The target was the mRNA interferase YafQ from Bacilli.

Target sequence: MLEMKQTTKFKKDLKRLKKRNANLEKLKTVIQMIVEEVPLLEEEYRAHILEPTKDYLDCWECHISGRNSDWLLIYKFYPSQKLVSFIRTGTHSDVF

Starting minibinder sequence: MDFKKLFEAASEYFDDEEEYEEGKEIIESMSDEEIKEEMKKFLKEEFGEEDIDVDNLDENPFESLVLMSVLIDYLIEKKRNQ

This is the structural model for those sequences.
């Protein structure tokens, strides 16, 4: 089981999503799977290494509400610390 | 429910420091009961939720911190529009 951290931007993303009345239980479920090191089903979540940018280096991306969802979760592993950091969440236009 | 502690725990959920400080002034001017009543009113008006047990929000910190930040945002906007 990984230790979890959330960035300040991720916390602001959660506020924005709640104001939009997003179902945060779906997000919580995916976060719990990542923290517990349960493999995300590829067909449902499409988890993959995100192409590096100046804002996102060595990050993963997955989809929260199903394969065709525009709701993204961006996270980064720190294996030596057994840690996962949740970086951003929201639509493509929110996080990019 | 200690809503003032909940507000302080929600500090990183605000958009910027100005919003946090403005929200702090509002919260410090209110009793816990006044905050509770505003929370109930807000949930009903904005989300149509009438049966939320606001005294047990601490049981779900993923939502309680986010909800506090959204409530404060609403109260700030309400005050600015007076």
């Amino acid at each position: 089981m990984l230790e979890m951290k959330q960035t300040t931007k991720f916390k602001k993303d959660l506020k924005r999503l709640k104001k939009r009345n997003a179902n945060l239980e779906k997000l919580k479920t995916v976060i719990q799977m990542i923290v517990e090191e349960v493999p995300l089903l590829e067909e449902e979540y499409r988890a993959h290494i995100l192409e590096p940018t100046k804002d996102y280096l060595d990050c993963w991306e997955c989809h929260i509400s199903g394969r065709n969802s525009d709701w993204l979760l961006i996270y980064k592993f720190y294996p030596s610390q057994k840690l996962v950091s949740f970086i951003r969440t929201g639509t493509h236009s929110d996080v990019f | 429910m200690d809503f003032k502690k909940l507000f302080e725990a929600a500090s990183e959920y605000f958009d910027d420091e100005e919003e946090y400080e403005e929200g702090k002034e509002i919260i410090e001017s209110m009793s816990d009961e006044e905050i509770k009543e505003e929370m109930k009113k807000f949930l009903k008006e904005e989300f149509g939720e009438e049966d939320i047990d606001v005294d047990n929000l601490d049981e779900n910190p993923f939502e309680s911190l986010v909800l506090m930040s959204v409530l404060i945002d609403y109260l700030i906007e309400k005050k600015r529009n007076q």

All structures and effects on binding were computed predictions, not measurements.

## Pro61 to Ser

Changing the binder's Pro61 to Ser gave a better predicted binder, which became the reference. The loop proline had no stable contact with the target, whereas serine grazed target Lys28. Nearby, binder Glu63 gained a salt bridge to Lys28 and a hydrogen bond to the backbone of target Glu25, while binder Phe62 lost contact with target Leu27. A more flexible loop may have let helix 4 settle differently.

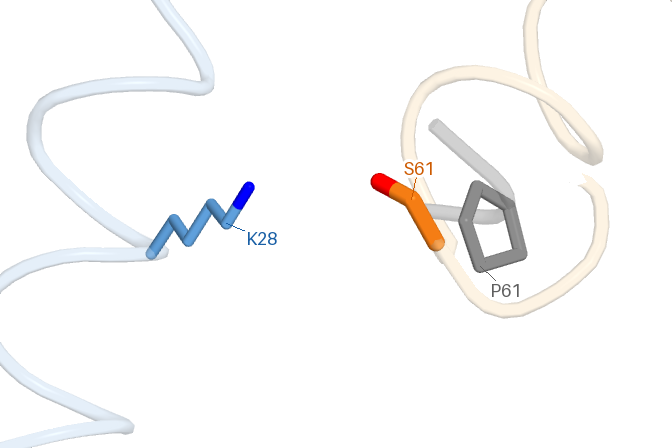
Pro61 to Ser beside target Lys28, with the old side chain in gray, the new one in orange and the target in blue. Only one of the repeated predictions is pictured each time, with dashes for its possible hydrogen bonds; only those that persist from model to model count as bonds in the text.

## Glu63 to Arg

Glu63 to Arg, in binder helix 4, made a far poorer predicted binder. The glutamate had paired with target Lys28 and hydrogen-bonded to the backbone of target Glu25, despite sharing that residue's charge. The mutant could not be placed reliably. Repulsion from Lys28 probably outweighed any attraction between arginine and Glu25.

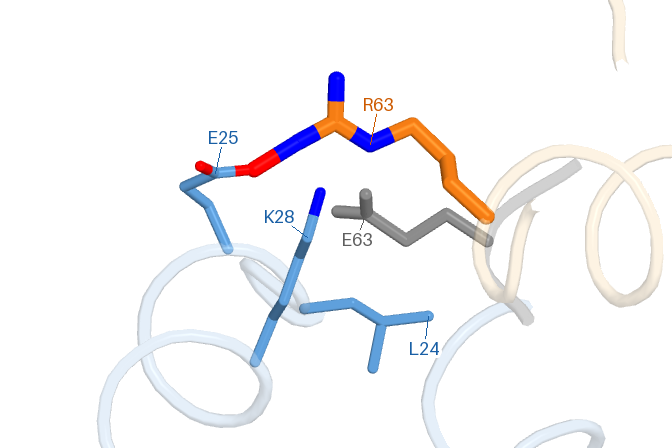
Glu63 to Arg near target Leu24, Glu25 and Lys28.

## Phe62 to Trp

The Phe62 to Trp mutant was a better predicted binder and replaced the reference. From helix 4, both rings lay against target Leu14, Leu24, Lys28 and Ile31, so the larger indole may simply have covered this mostly hydrophobic patch more fully. Binder Glu63 also came to rest against Lys28, though it lost its hydrogen bond to target Glu25.

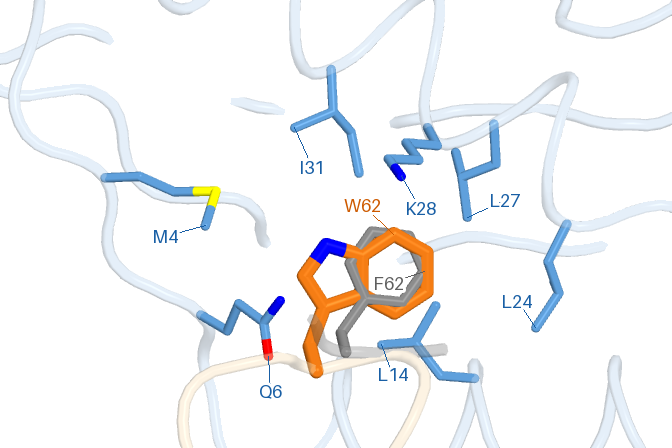
Phe62 to Trp among target Leu14, Leu24, Leu27, Lys28 and Ile31.

## Glu12 to Gln

Predicted binding was about the same after Glu12 to Gln in binder helix 1, and the change was not kept. Glutamine still leaned on target Lys11, with a hydrogen bond replacing the salt bridge. A neutral polar partner apparently served this lysine about as well as a charged one.

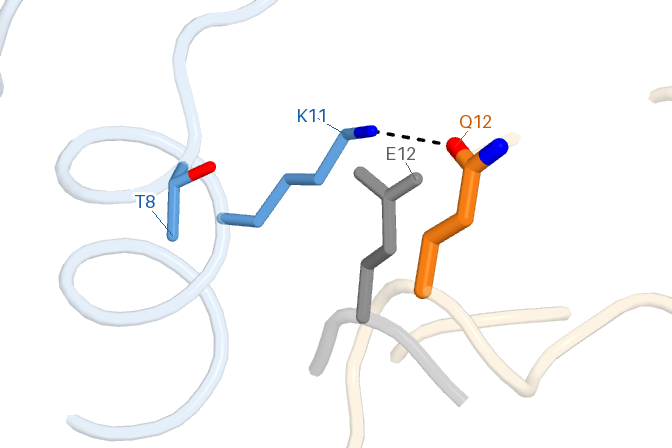
Glu12 to Gln with target Thr8 and Lys11.

## Glu49 to Asp

Shortening Glu49 to Asp gave neither a better nor a poorer predicted binder, so the reference stood. This binder loop residue had only brushed target Lys18, and aspartate made no lasting contact. There seemed to be little to lose here.

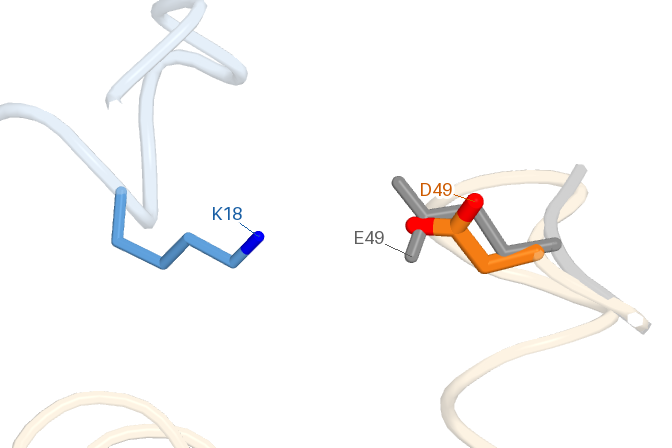
Glu49 to Asp near target Lys18.

## Asp73 to Glu

A better predicted binder came from Asp73 to Glu, which was carried forward into the reference. In binder helix 4, aspartate had already formed salt bridges with target Lys15 and Lys19 and rested against Lys19. Glutamate preserved all of this and also lay against Lys15. Its extra methylene likely made the pair of lysines easier to reach.

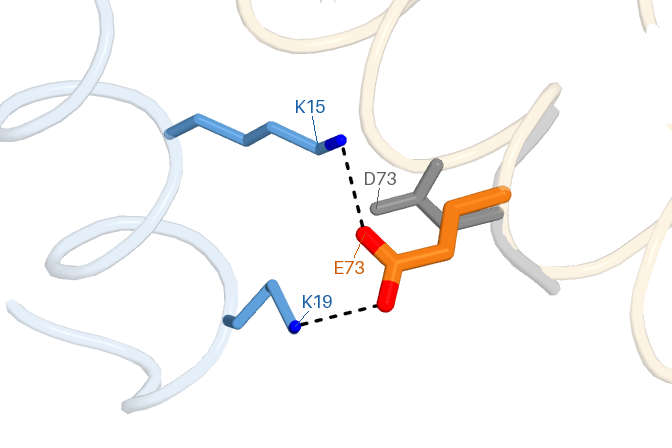
Asp73 to Glu with target Lys15 and Lys19.

## Ser69 to Trp

With Ser69 to Trp, the design became a much poorer predicted binder. The small serine on binder helix 4 had sat against target Lys15, and the mutant had no dependable binding pose. There was probably too little room for an indole at this close approach.

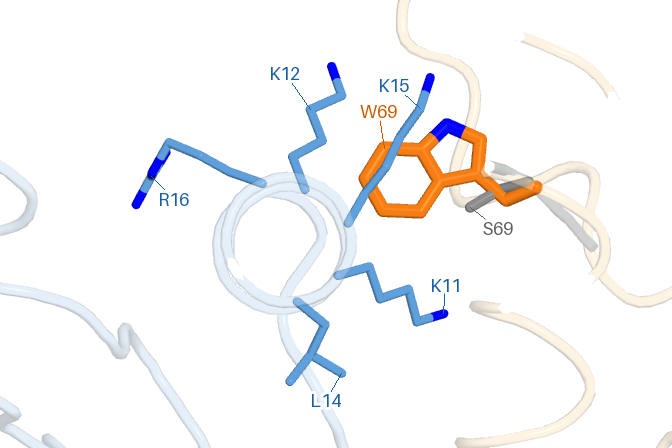
Ser69 to Trp, overlaid on the reference pose, near target Lys11, Lys12, Leu14, Lys15 and Arg16.

## Val70 to Asn

Val70 to Asn produced a far poorer predicted binder. Valine, on binder helix 4, had nestled against target Lys18 and Lys19, but with asparagine the binder's placement became uncertain. Lysine carries a long hydrocarbon stem beneath its charge, and those stems may suit a nonpolar neighbor better than an amide of similar size.

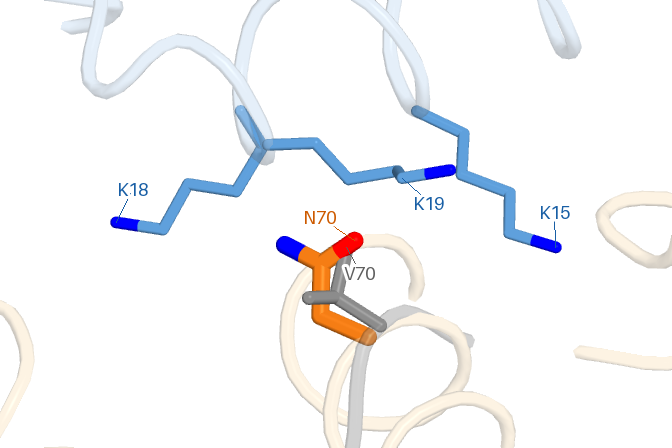
Val70 to Asn, superimposed on the reference pose, with target Lys15, Lys18 and Lys19.

## Tyr13 to Glu

The mutant carrying Tyr13 to Glu in helix 1 was a much poorer predicted binder. Tyrosine had hydrogen-bonded to target Gln6 and lain against target Lys11, and no convincing complex emerged with glutamate. Even on this lysine-rich surface, a negative charge apparently could not replace the ring and its hydroxyl.

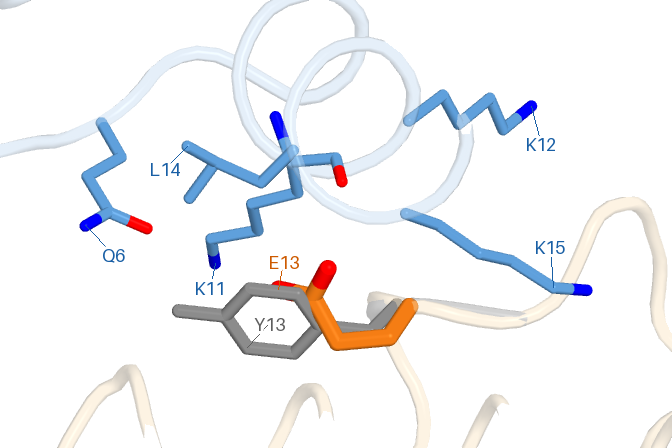
Tyr13 to Glu, placed on the reference pose, near target Gln6, Lys11, Lys12, Leu14 and Lys15.

## Ile52 to Val

Trimming Ile52 to Val left predicted binding essentially unchanged, and the reference kept isoleucine. Neither side chain in this binder loop made a persistent contact with the target, which probably explains why losing a carbon mattered so little.

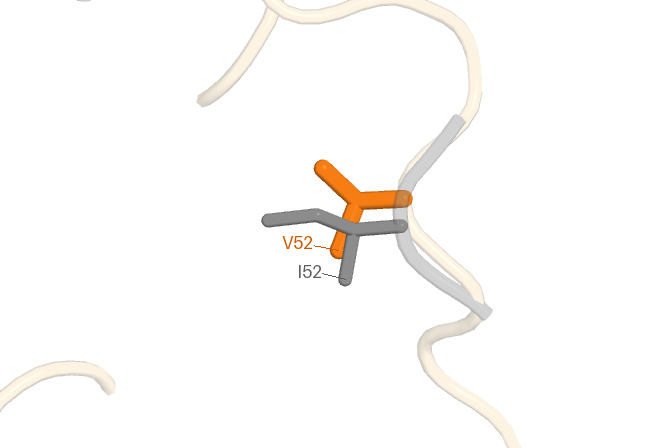
Ile52 to Val, with no target residue close enough to draw.

## Val66 to Phe

A far poorer predicted binder resulted from Val66 to Phe. Valine had fitted against target Leu14 and Lys18 from the contact face of binder helix 4. The mutant could not be positioned with confidence, suggesting that the ring was too bulky for that space despite being hydrophobic.

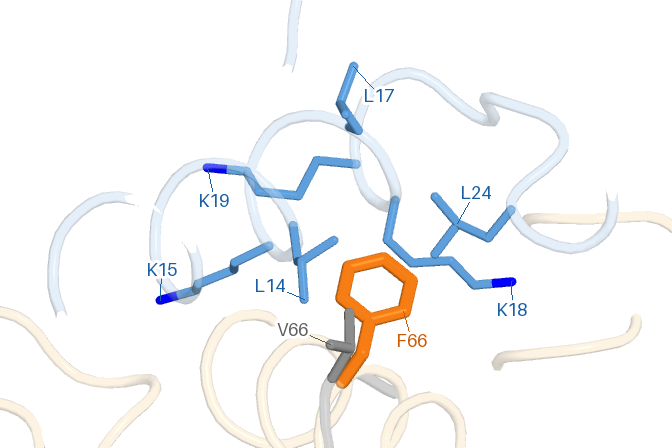
Val66 to Phe, overlaid on the reference pose, among target Leu14, Lys15, Leu17, Lys18, Lys19 and Leu24.

## Trp62 to Phe

Reverting Trp62 to Phe made a much poorer predicted binder. In the reference, the binder's tryptophan now reached target Leu14, Leu24, Leu27, Lys28 and Ile31. Phenylalanine lost Leu24 and Leu27, and binder Glu63 no longer rested against Lys28. The loss exceeded the earlier gain from the opposite change, perhaps because the design with Glu73 sat slightly differently and relied more on the larger ring.

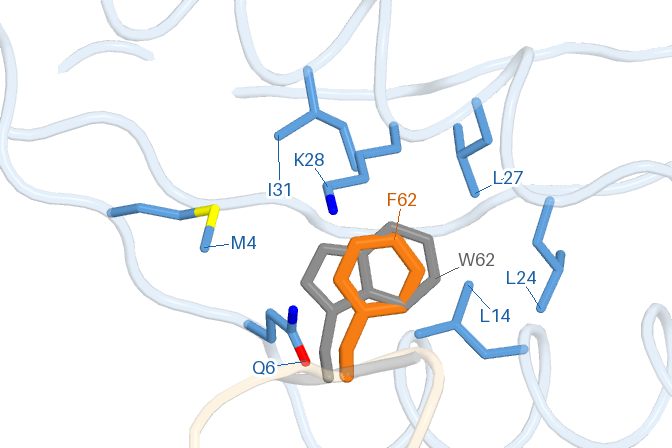
Trp62 to Phe among target Leu14, Leu24, Leu27, Lys28 and Ile31.

## Tyr13 to Asp

Changing Tyr13 to Asp yielded a far poorer predicted binder. The binder gave up the tyrosine that had engaged target Gln6 and Lys11, and its pose became unreliable. Since glutamate had fared similarly, the cause was more likely the missing tyrosine or the added charge than the length of the acid.

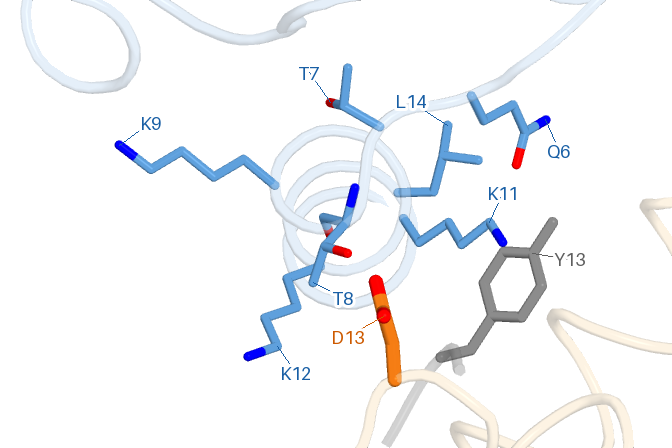
Tyr13 to Asp, superimposed on the reference pose, near target Gln6, Thr8, Lys11 and Leu14.

## Glu73 to Tyr

The Glu73 to Tyr mutant was a much poorer predicted binder than the reference. The binder's glutamate had bridged target Lys15 and Lys19, whereas tyrosine left no well-defined complex. A neutral ring cannot form those salt bridges, and its bulk may have added to the cost.

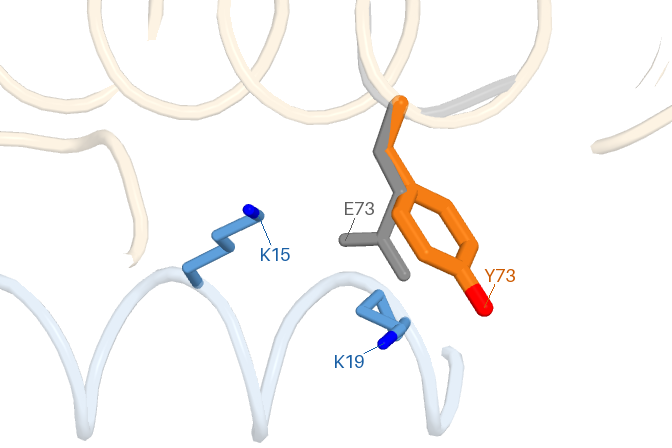
Glu73 to Tyr, placed on the reference pose, with target Lys15 and Lys19.

## Val66 to Ile

Val66 to Ile gave a far poorer predicted binder. Isoleucine still touched target Leu14 and Lys18, and binder Glu49 gained a salt bridge to Lys18, but binder Trp62 lost target Leu24. The extra carbon may have nudged helix 4 out of place, although these modest shifts did not fully explain so large a drop.

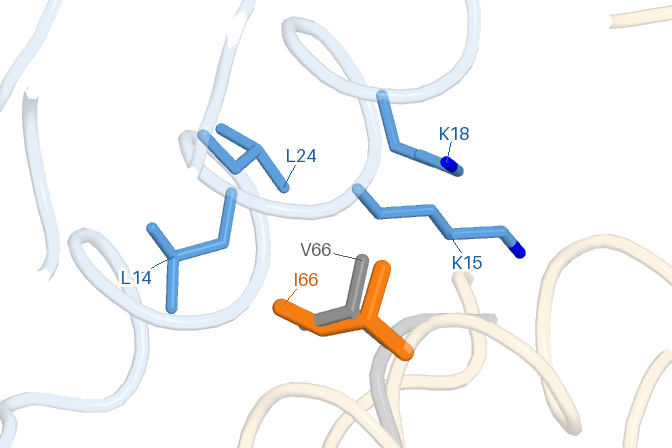
Val66 to Ile with target Leu14, Lys15, Lys18 and Leu24.

## Glu49 to Asn

Glu49 to Asn made no appreciable difference to predicted binding and was not adopted. In this reference, the binder's loop glutamate had no consistent target contact, and asparagine added none. Together with the aspartate mutant, this suggested that neither length nor charge mattered much here.

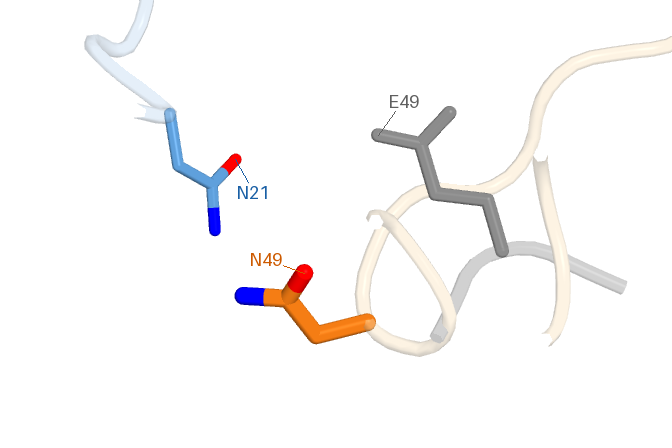
Glu49 to Asn near target Asn21, with the old binder overlaid on the new pose.

## Trp62 to Ile

After Trp62 to Ile, the design was a much poorer predicted binder. The binder's indole had spanned the target patch around Leu14, Leu24, Leu27 and Ile31, and the mutant found no trustworthy pose. Hydrophobicity alone seemed insufficient without the breadth of the ring.

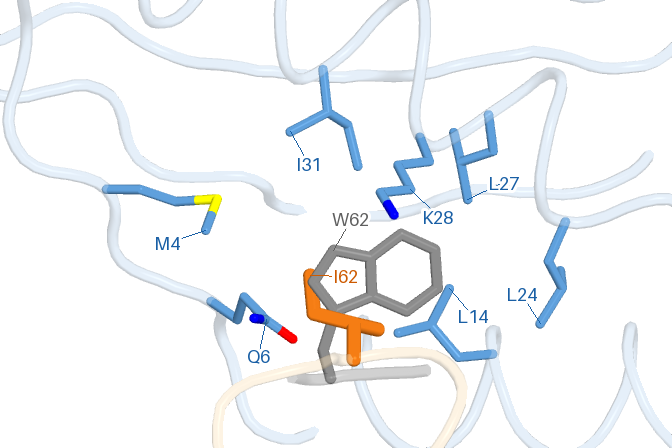
Trp62 to Ile among target Leu14, Leu24, Leu27, Lys28 and Ile31.

## Val66 to Met

Val66 to Met led to a far poorer predicted binder. Methionine retained target Leu14 and Lys18 and added Lys15. Elsewhere in the binder, Tyr13 gained a backbone hydrogen bond with Lys15, Glu49 formed a salt bridge with Lys18, and Leu67 met Lys18. However, binder Trp62 lost target Leu24 and Ile31, and binder Ser69 lost Lys15. The new contacts apparently could not compensate for a less well seated tryptophan.

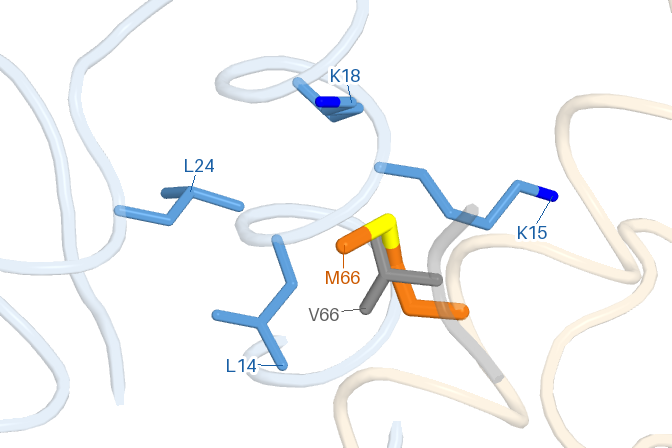
Val66 to Met with target Leu14, Lys15, Lys18 and Leu24.

## Trp62 to Asp

A much poorer predicted binder followed from Trp62 to Asp. Where the binder's tryptophan had covered target Leu14, Leu24, Leu27, Lys28 and Ile31, aspartate supported no credible pose. It probably covered too little of the patch, and burying a carboxylate among leucines is costly.

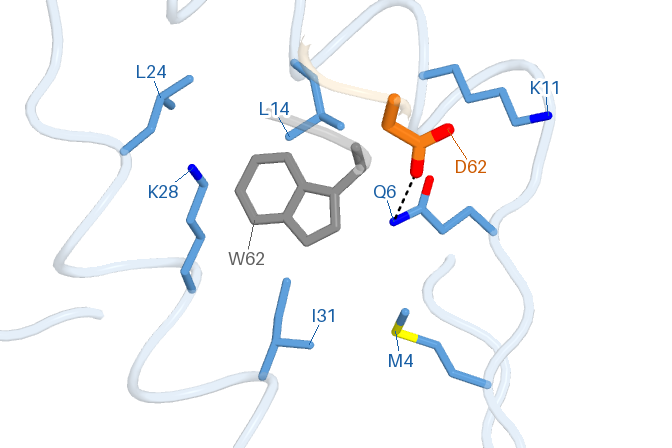
Trp62 to Asp near target Lys11, Leu14, Leu24, Lys28 and Ile31.

## The final design and what the predictions favor

The best design combined Pro61 to Ser, Phe62 to Trp and Asp73 to Glu. It was a far better predicted binder than the start, with a confidently modelled interface.

Final sequence: MDFKKLFEAASEYFDDEEEYEEGKEIIESMSDEEIKEEMKKFLKEEFGEEDIDVDNLDENSWESLVLMSVLIEYLIEKKRNQ

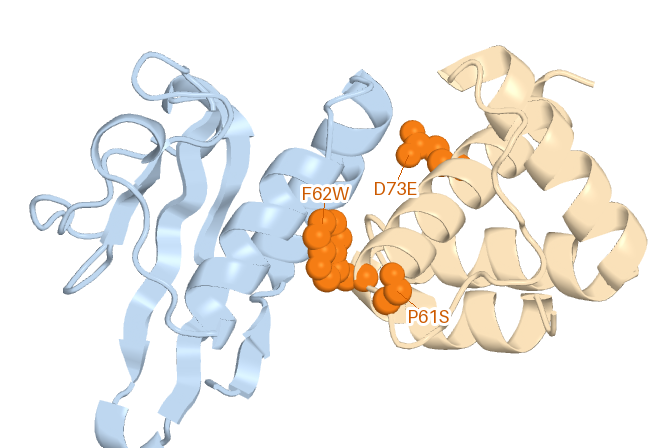
The final complex, with the target in pale blue, the binder in pale orange and the side chains that differ from the start as orange spheres.

The predictions favor a binder whose helix 4 covers the target's hydrophobic patch and pairs acids with the surrounding lysines. Binder position 62 prefers the broad ring of Trp against target Leu14, Leu24, Leu27 and Ile31, over Phe, Ile or Asp. Along the same face, they favor compact residues: Val66 against target Leu14 and Lys18, Ser69 against Lys15, and nonpolar Val70 against Lys18 and Lys19. Binder Glu63 supplies the charge for target Lys28, and Glu73 suits target Lys15 and Lys19 better than the shorter Asp. Just before the helix, Ser61 is preferred to proline.

In binder helix 1, Tyr13 is favored against target Gln6 and Lys11, while position 12 accepts Glu or Gln. Loop positions 49 and 52 were indifferent to the changes tried. The predictions argue against enlarging binder position 66 even by a single carbon, and against Trp at 69, Asn at 70, Arg at 63, Tyr at 73 or an acid at 13.